Designing a nanobody against a Streptomyces Immunity 53 family protein

The target was an Immunity 53 family protein from Streptomyces, with this sequence: MKIATLDNPGWTVGIDLTETDLEEHDYPHQEINRTAQDWVRAWTAEKTFRAACGPGNLAEALALFRTWATTIAP

The starting nanobody, numbered sequentially along its chain, was: QWQLVESGGGLVQAGGSLRLSCTASGFTDSILAMGWYRQTAGNEREWVAFILSNGLLLYADSVKGRFTISRDNAKNTVYLQMNSLKPEDTAVYYCAAKAFRGYDLYTYWGQGTPVTVSS

A model of the two together, with the target as the first chain:
Amino acid sequence: MKIATLDNPGWTVGIDLTETDLEEHDYPHQEINRTAQDWVRAWTAEKTFRAACGPGNLAEALALFRTWATTIAP
Amino acid sequence: QWQLVESGGGLVQAGGSLRLSCTASGFTDSILAMGWYRQTAGNEREWVAFILSNGLLLYADSVKGRFTISRDNAKNTVYLQMNSLKPEDTAVYYCAAKAFRGYDLYTYWGQGTPVTVSS
Repeated sequence: MKIATLDNPGWTVGIDLTETDLEEHDYPHQEINRTAQDWVRAWTAEKTFRAACGPGNLAEALALFRTWATTIAP
Repeated sequence: QWQLVESGGGLVQAGGSLRLSCTASGFTDSILAMGWYRQTAGNEREWVAFILSNGLLLYADSVKGRFTISRDNAKNTVYLQMNSLKPEDTAVYYCAAKAFRGYDLYTYWGQGTPVTVSS
């Protein structure tokens, strides 16, 4: 899992799905925009779960992954 | 105080249909997913179908093409339409909601709805 900061401010998340039960599953693009600093985006690309979010939204972004993962691959 | 109120279920012959419903109330944080698990005696609960807050629909392979999950946002209710039922669908079906409590993600459980499919 890779977590990095954004300059405007916020976070990015990348979680490698290769060799997991999630590898063949798709997370459709999700975009939640509440304010300029309160937002979340999530999707899958190239067998990787990706998210980007505002500075206070890291836990929410990780919860989207946990919700999806624990539902399909308990 | 949160609640998950389930209804539906019962006894049906193989090939028949049932519809389950689950209404959520009293949740202070956003619900990220709602759906059903099912459980037979002596086994762990297994997931059946879920609808996520982004509209993603998830179905276990054993129910794809037979079950349909849907949501009525005005009533904060999810429905599981179960068609072409088989004896192996016999289980207790548990409504589940996944939501934040503070910074932690929790699974909240309904009381369980028995479904029996006779051959």

Every structure and every effect on binding described here was computed rather than measured.

The first mutant combined A33V in CDR1 with L56I in CDR2. On this prediction, the pair would make binding weaker. In the starting nanobody, A33 only grazed T67 in a target helix, while L56 rested against P28 in a target loop. Both replacements introduced branching close to the backbone, which can be hard to accommodate, but the mutant could not be placed reliably on the target, so the cause remained unclear. The starting design stayed as the parent.

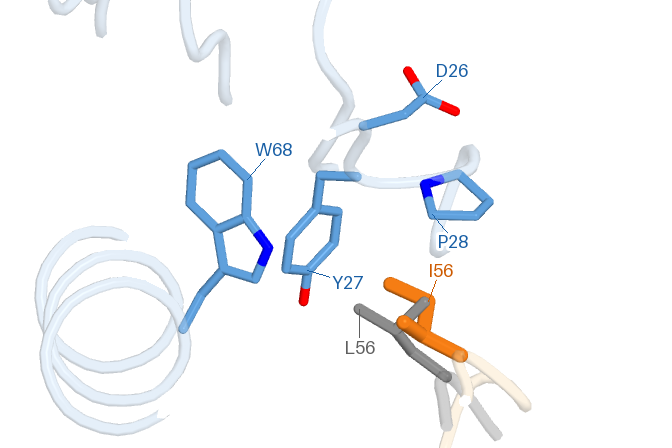
L56I near target D26, Y27, P28 and W68, with the old side chain in gray, the new one in orange and target residues in blue. These views use one predicted model apiece and draw its polar contacts as dashes; a bond that most other predictions lack is treated as absent in the text.

The next mutant carried L56I with K98F and Y106D in CDR3. Our calculations indicated that this combination disfavored complex formation. Binder K98 had lain against target T67 and hydrogen-bonded to target T70, whereas binder Y106 had no consistent partner. A phenylalanine side chain cannot make that bond, which may have contributed, although the new binding geometry was too uncertain to tell. None of the replacements was kept.

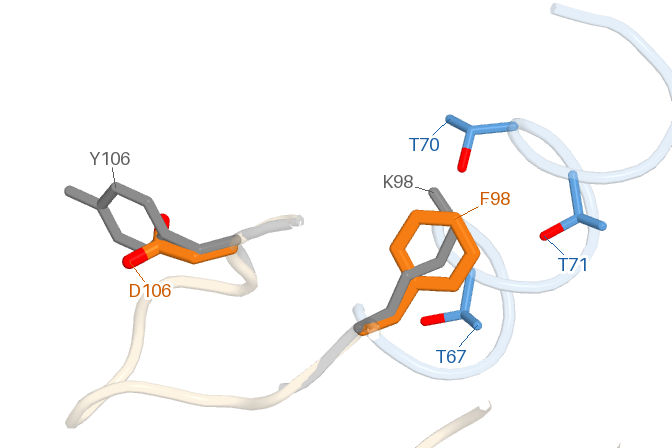
K98F and Y106D laid onto the parent's pose, beside target T67, T70 and T71.

L56I was then paired with L32D in CDR1, and together they were predicted to be roughly neutral for binding. Binder L32 had brushed target A63 and T67, and the aspartate brushed only T67, suggesting that there was little packing to lose. Binder residue 56 exchanged target P28 for Y27 and Q30. In CDR3, the backbone of Y103 gained a hydrogen bond to target R66, while L105 traded target R66 for T70. These rearrangements brought no clear gain, and the parent was retained.

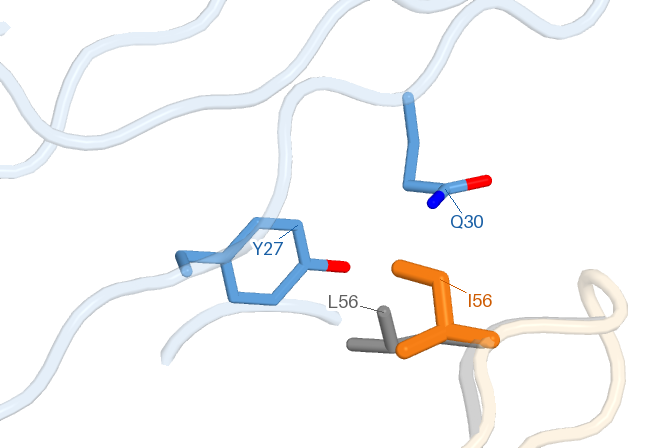
L56I beside target Y27 and Q30, with the parent laid onto the new pose.

L58F, a single replacement in CDR2, was expected to weaken binding. The leucine had made only light contact with W68, T71 and I72 on the target helix. A larger, rigid ring may have fitted poorly there, but no dependable pose was available to confirm this. Leucine stayed.

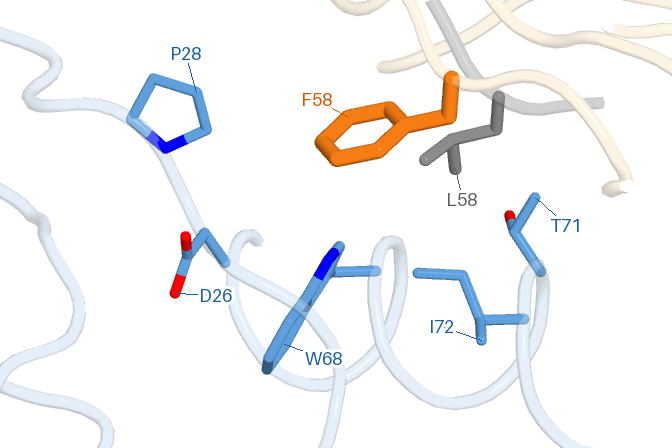
L58F with target D26, P28, W68, T71 and I72.

For N54H in CDR2 with Y103T in CDR3, our calculations indicated more favorable complex formation. Binder N54 had touched Q30 on a target strand. Histidine kept that contact, reached target I32 and L64, and hydrogen-bonded to target Y27. Its ring offers both a flat packing surface and polar nitrogens, a plausible match for this mixed patch. Binder T103 made a backbone hydrogen bond to target R66, where the parent's tyrosine had no stable contact. The two contributions could not be separated, and both replacements passed into the new parent.

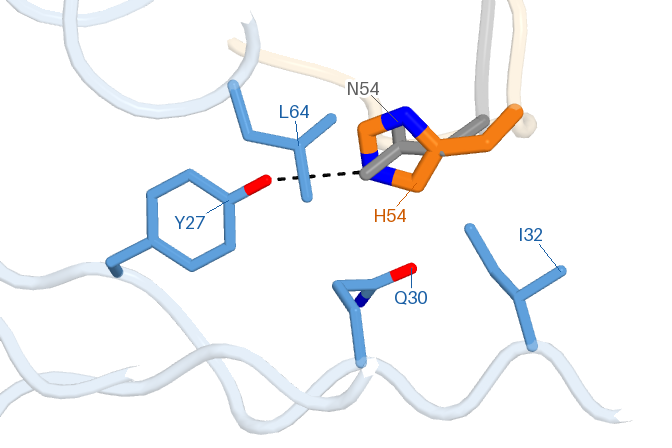
N54H among target Y27, Q30, I32 and L64, with the earlier binder laid onto the new pose.

Applied to this parent, F50K and H54A in CDR2 were predicted to be highly detrimental to binding. Binder F50 had pressed against target T71, and lysine put a flexible, charged chain in place of its ring. Alanine removed the ring through which binder H54 met target Y27, Q30, I32 and L64. No trustworthy complex emerged, and either loss could have been responsible. The mutant was discarded.

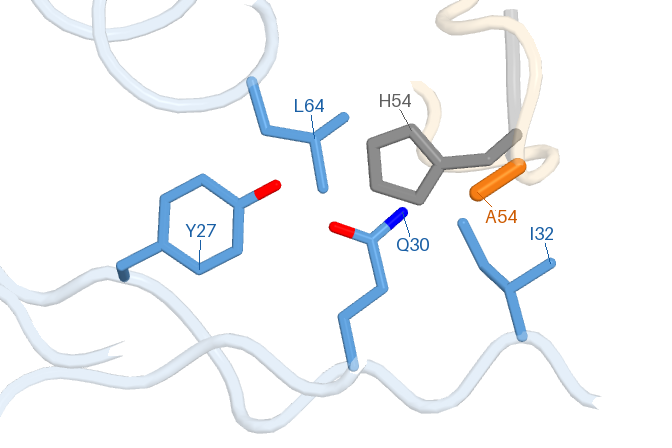
H54A with target Y27, Q30, I32 and L64.

L52F in CDR2 would, on this prediction, leave binding about the same. Leucine had contacted target T67, and phenylalanine covered both T67 and W68. Binder K98 also picked up packing against target T67 and a hydrogen bond to target T70. The contacts did not explain why these additions brought no benefit. The parent kept L52.

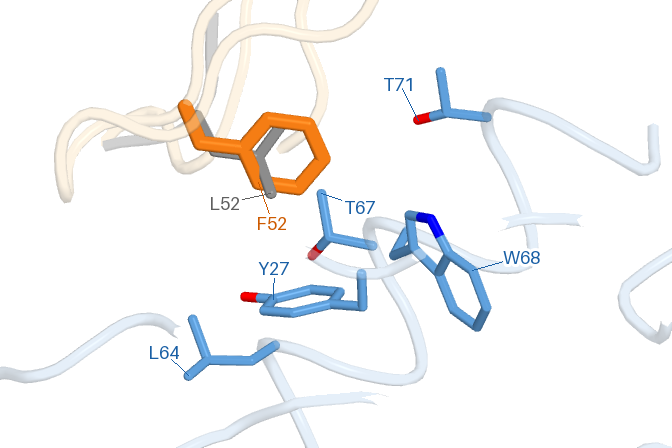
L52F among target Y27, L64, T67, W68 and T71.

K98R and T103E, both in CDR3, were calculated to disfavor complex formation. Binder K98 lay against target T71 in this parent, whereas arginine packed against and hydrogen-bonded to target T70. Binder E103 preserved the backbone bond to target R66, but no salt bridge appeared despite their opposite charges. Binder H54 also lost touch with target Q30. The new hydrogen bond apparently did not offset the other changes, and neither replacement was adopted.

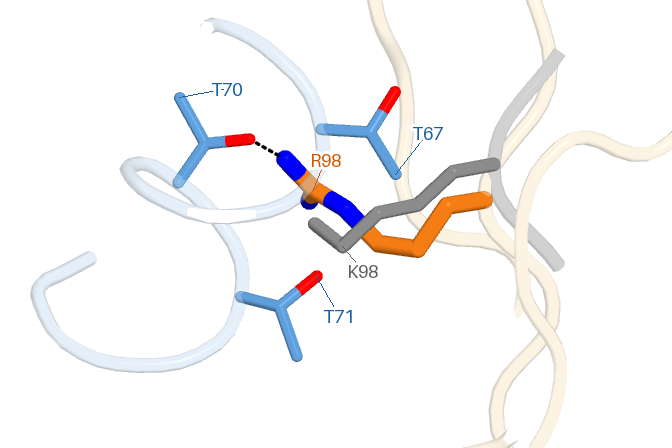
K98R beside target T67, T70 and T71.

L105M in CDR3 was predicted to be essentially neutral for binding the target. Leucine and methionine both rested on target R66 and T67, as might be expected of nonpolar side chains of similar size. The parent was unchanged.

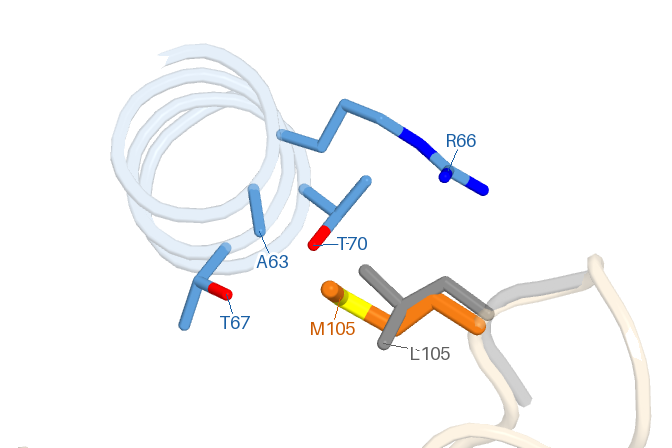
L105M with target A63, R66, T67 and T70.

L52M together with K98N was expected to make binding weaker. In the parent, L52 met target T67 and K98 met target T71. Methionine added flexibility, and asparagine lacked lysine's reach and charge, so either might have loosened the hold on the helix. The mutant's placement was too uncertain to distinguish these possibilities, and it was set aside.

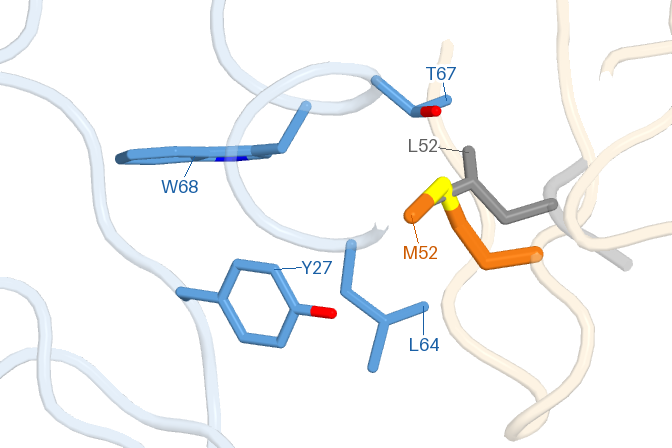
L52M near target Y27, L64, T67 and W68.

The next mutant changed each CDR, with L32V, L58T and T103V. Our calculations indicated that the set favored complex formation. Binder V32 packed against target T67, which leucine had only skimmed. The smaller T58 gave up close packing on target W68 for light contact with W68 and I72, and binder V103 kept the backbone bond to target R66. Elsewhere, framework W47 reached target H25, binder L52 shifted from target T67 to W68 and T71, and binder H54 let go of target Q30 and L64. The gain may have come from this overall resettling, and no single replacement could be credited. The mutant became the parent.

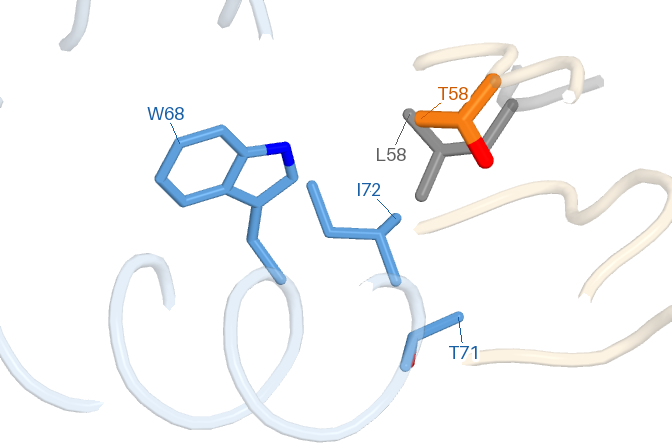
L58T beside target W68, T71 and I72.

Applied alone to this binder, K98F was predicted to be severely detrimental to binding. The lysine had lain along target T71, and with phenylalanine no reliable pose was found. Here the loss could be assigned to position 98 itself, suggesting that a slender, flexible chain with a charged tip suited this part of the helix much better than a bulky ring. Lysine was retained.

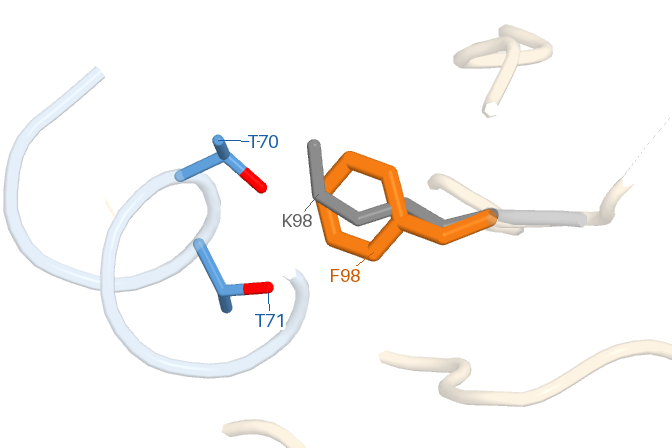
K98F laid onto the parent's pose, next to target T70 and T71.

L52Q and V103Q would together make binding much weaker, according to the prediction. Binder L52 had nestled against target W68 and T71, but glutamine touched target T67 instead. Binder Q103 still made the bond to target R66, which required only its backbone. The contacts therefore pointed to lost nonpolar packing at position 52, although neither replacement was tested alone. Both were dropped.

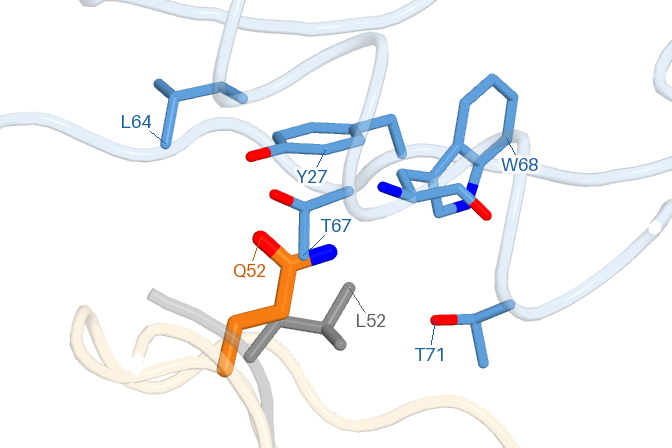
L52Q among target Y27, L64, T67, W68 and T71.

S53I in CDR2 was calculated to favor complex formation with the target. Serine had scarcely reached target Q30 and L64. Isoleucine packed against A63, L64 and T67 on the target helix, and its backbone hydrogen-bonded to target Q30. Its branched hydrocarbon probably covered a largely nonpolar patch that serine had left open. Binder L105 moved from target T70 to T67, while binder V32 and F100 lost their packing on target T67 and R66, respectively. This single replacement was carried into the new parent.

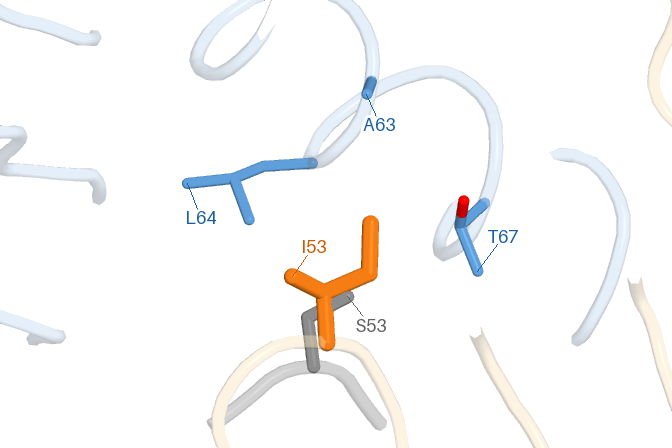
S53I with target A63, L64 and T67.

The combination of I53D, T58F and K98T was predicted to be strongly detrimental to binding. Aspartate kept none of the isoleucine's contacts, plausibly because a short, charged side chain was ill suited to the patch around target A63 and L64. Binder F58 reached target Y27, P28 and W68, where threonine had no lasting contact. Binder T98 touched target T70 and hydrogen-bonded to T71, against which lysine had packed. Meanwhile, binder L52 lost target W68 and T71, and binder H54 lost the hydrogen bond it had by then formed with target E60. The losses in CDR2 seemed to outweigh the additions, and the parent stood.

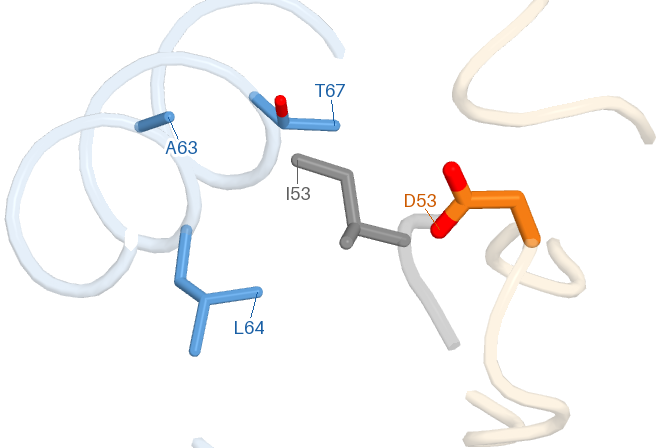
I53D with target A63, L64 and T67.

L52F was tried again, now beside I53, and on this prediction it would make binding weaker. The ring kept leucine's contacts with target W68 and T71 and added T67. However, binder I53 lost its backbone bond to target Q30 and its packing on target A63 and L64. A replacement tolerated in an earlier parent thus appeared costly once it could disturb a well-placed neighbor. It was not kept.

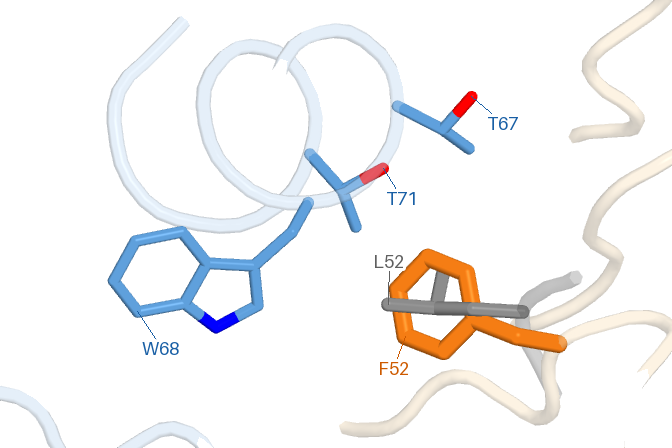
L52F beside target T67, W68 and T71.

When L52F was combined with T58L, our calculations indicated less favorable complex formation. Binder F52 met target T67 and W68 instead of W68 and T71. Binder L58 reached target P28 and W68, which threonine had not steadily engaged. Although binder L56 and L105 also gained contacts, W47 lost target H25, and I53 again lost its bond to target Q30 and its packing on A63. Restoring leucine at position 58 did not rescue L52F, and the parent was retained.

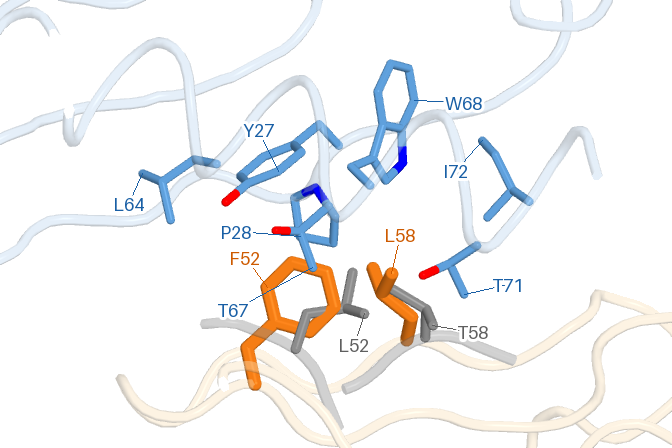
L52F and T58L with target Y27, P28, L64, T67, W68, T71 and I72.

The best design overall carried L32V, S53I, N54H, L58T and Y103V. It was predicted to bind far better than the starting nanobody, with moderate confidence in the modelled interface. Its sequence was: QWQLVESGGGLVQAGGSLRLSCTASGFTDSIVAMGWYRQTAGNEREWVAFILIHGLLTYADSVKGRFTISRDNAKNTVYLQMNSLKPEDTAVYYCAAKAFRGVDLYTYWGQGTPVTVSS

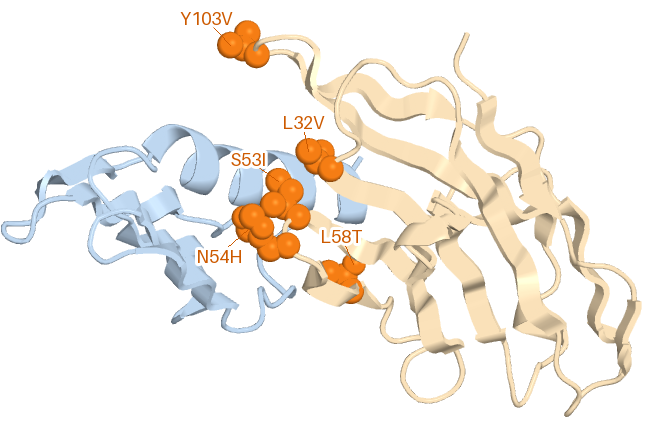
The whole final complex, with the target in pale blue, the binder in pale orange and side chains that differ from the start as orange spheres.

The predictions favored a binder that covered the target's helical surface from A63 to I72 with mostly nonpolar side chains. CDR2 carried much of this interface, with aromatic F50 on target T71, L52 on target W68 and T71, and I53 on target A63, L64 and T67. The branched, hydrophobic I53, whose backbone also bonded to target Q30, was the only gain isolated by a single replacement. Beside it, H54 supplied a polar ring that met target I32 and hydrogen-bonded to target E60, while L56 covered target Y27 and P28. The framework contributed aromatics, with Y37 bonding to the backbone of target T71 and W47 resting on target H25 and I72. In CDR3, the favored design kept the long K98 against target T71, F100 on target A63 and L105 on target T67, with methionine an equal substitute at 105 in an earlier parent. Position 103 bonded to target R66 through its backbone with several different side chains.

The predictions argued most directly against phenylalanine at binder positions 98 and 58, and at 52 once I53 was present. Less directly, since the evidence came from combined replacements, they argued against charge at 50 or 53, a polar side chain at 52, removal of the ring at 54 and the other substitutes tried for K98. Added contacts alone did not ensure better predicted binding, particularly when they came at the expense of the packing around L52 and I53.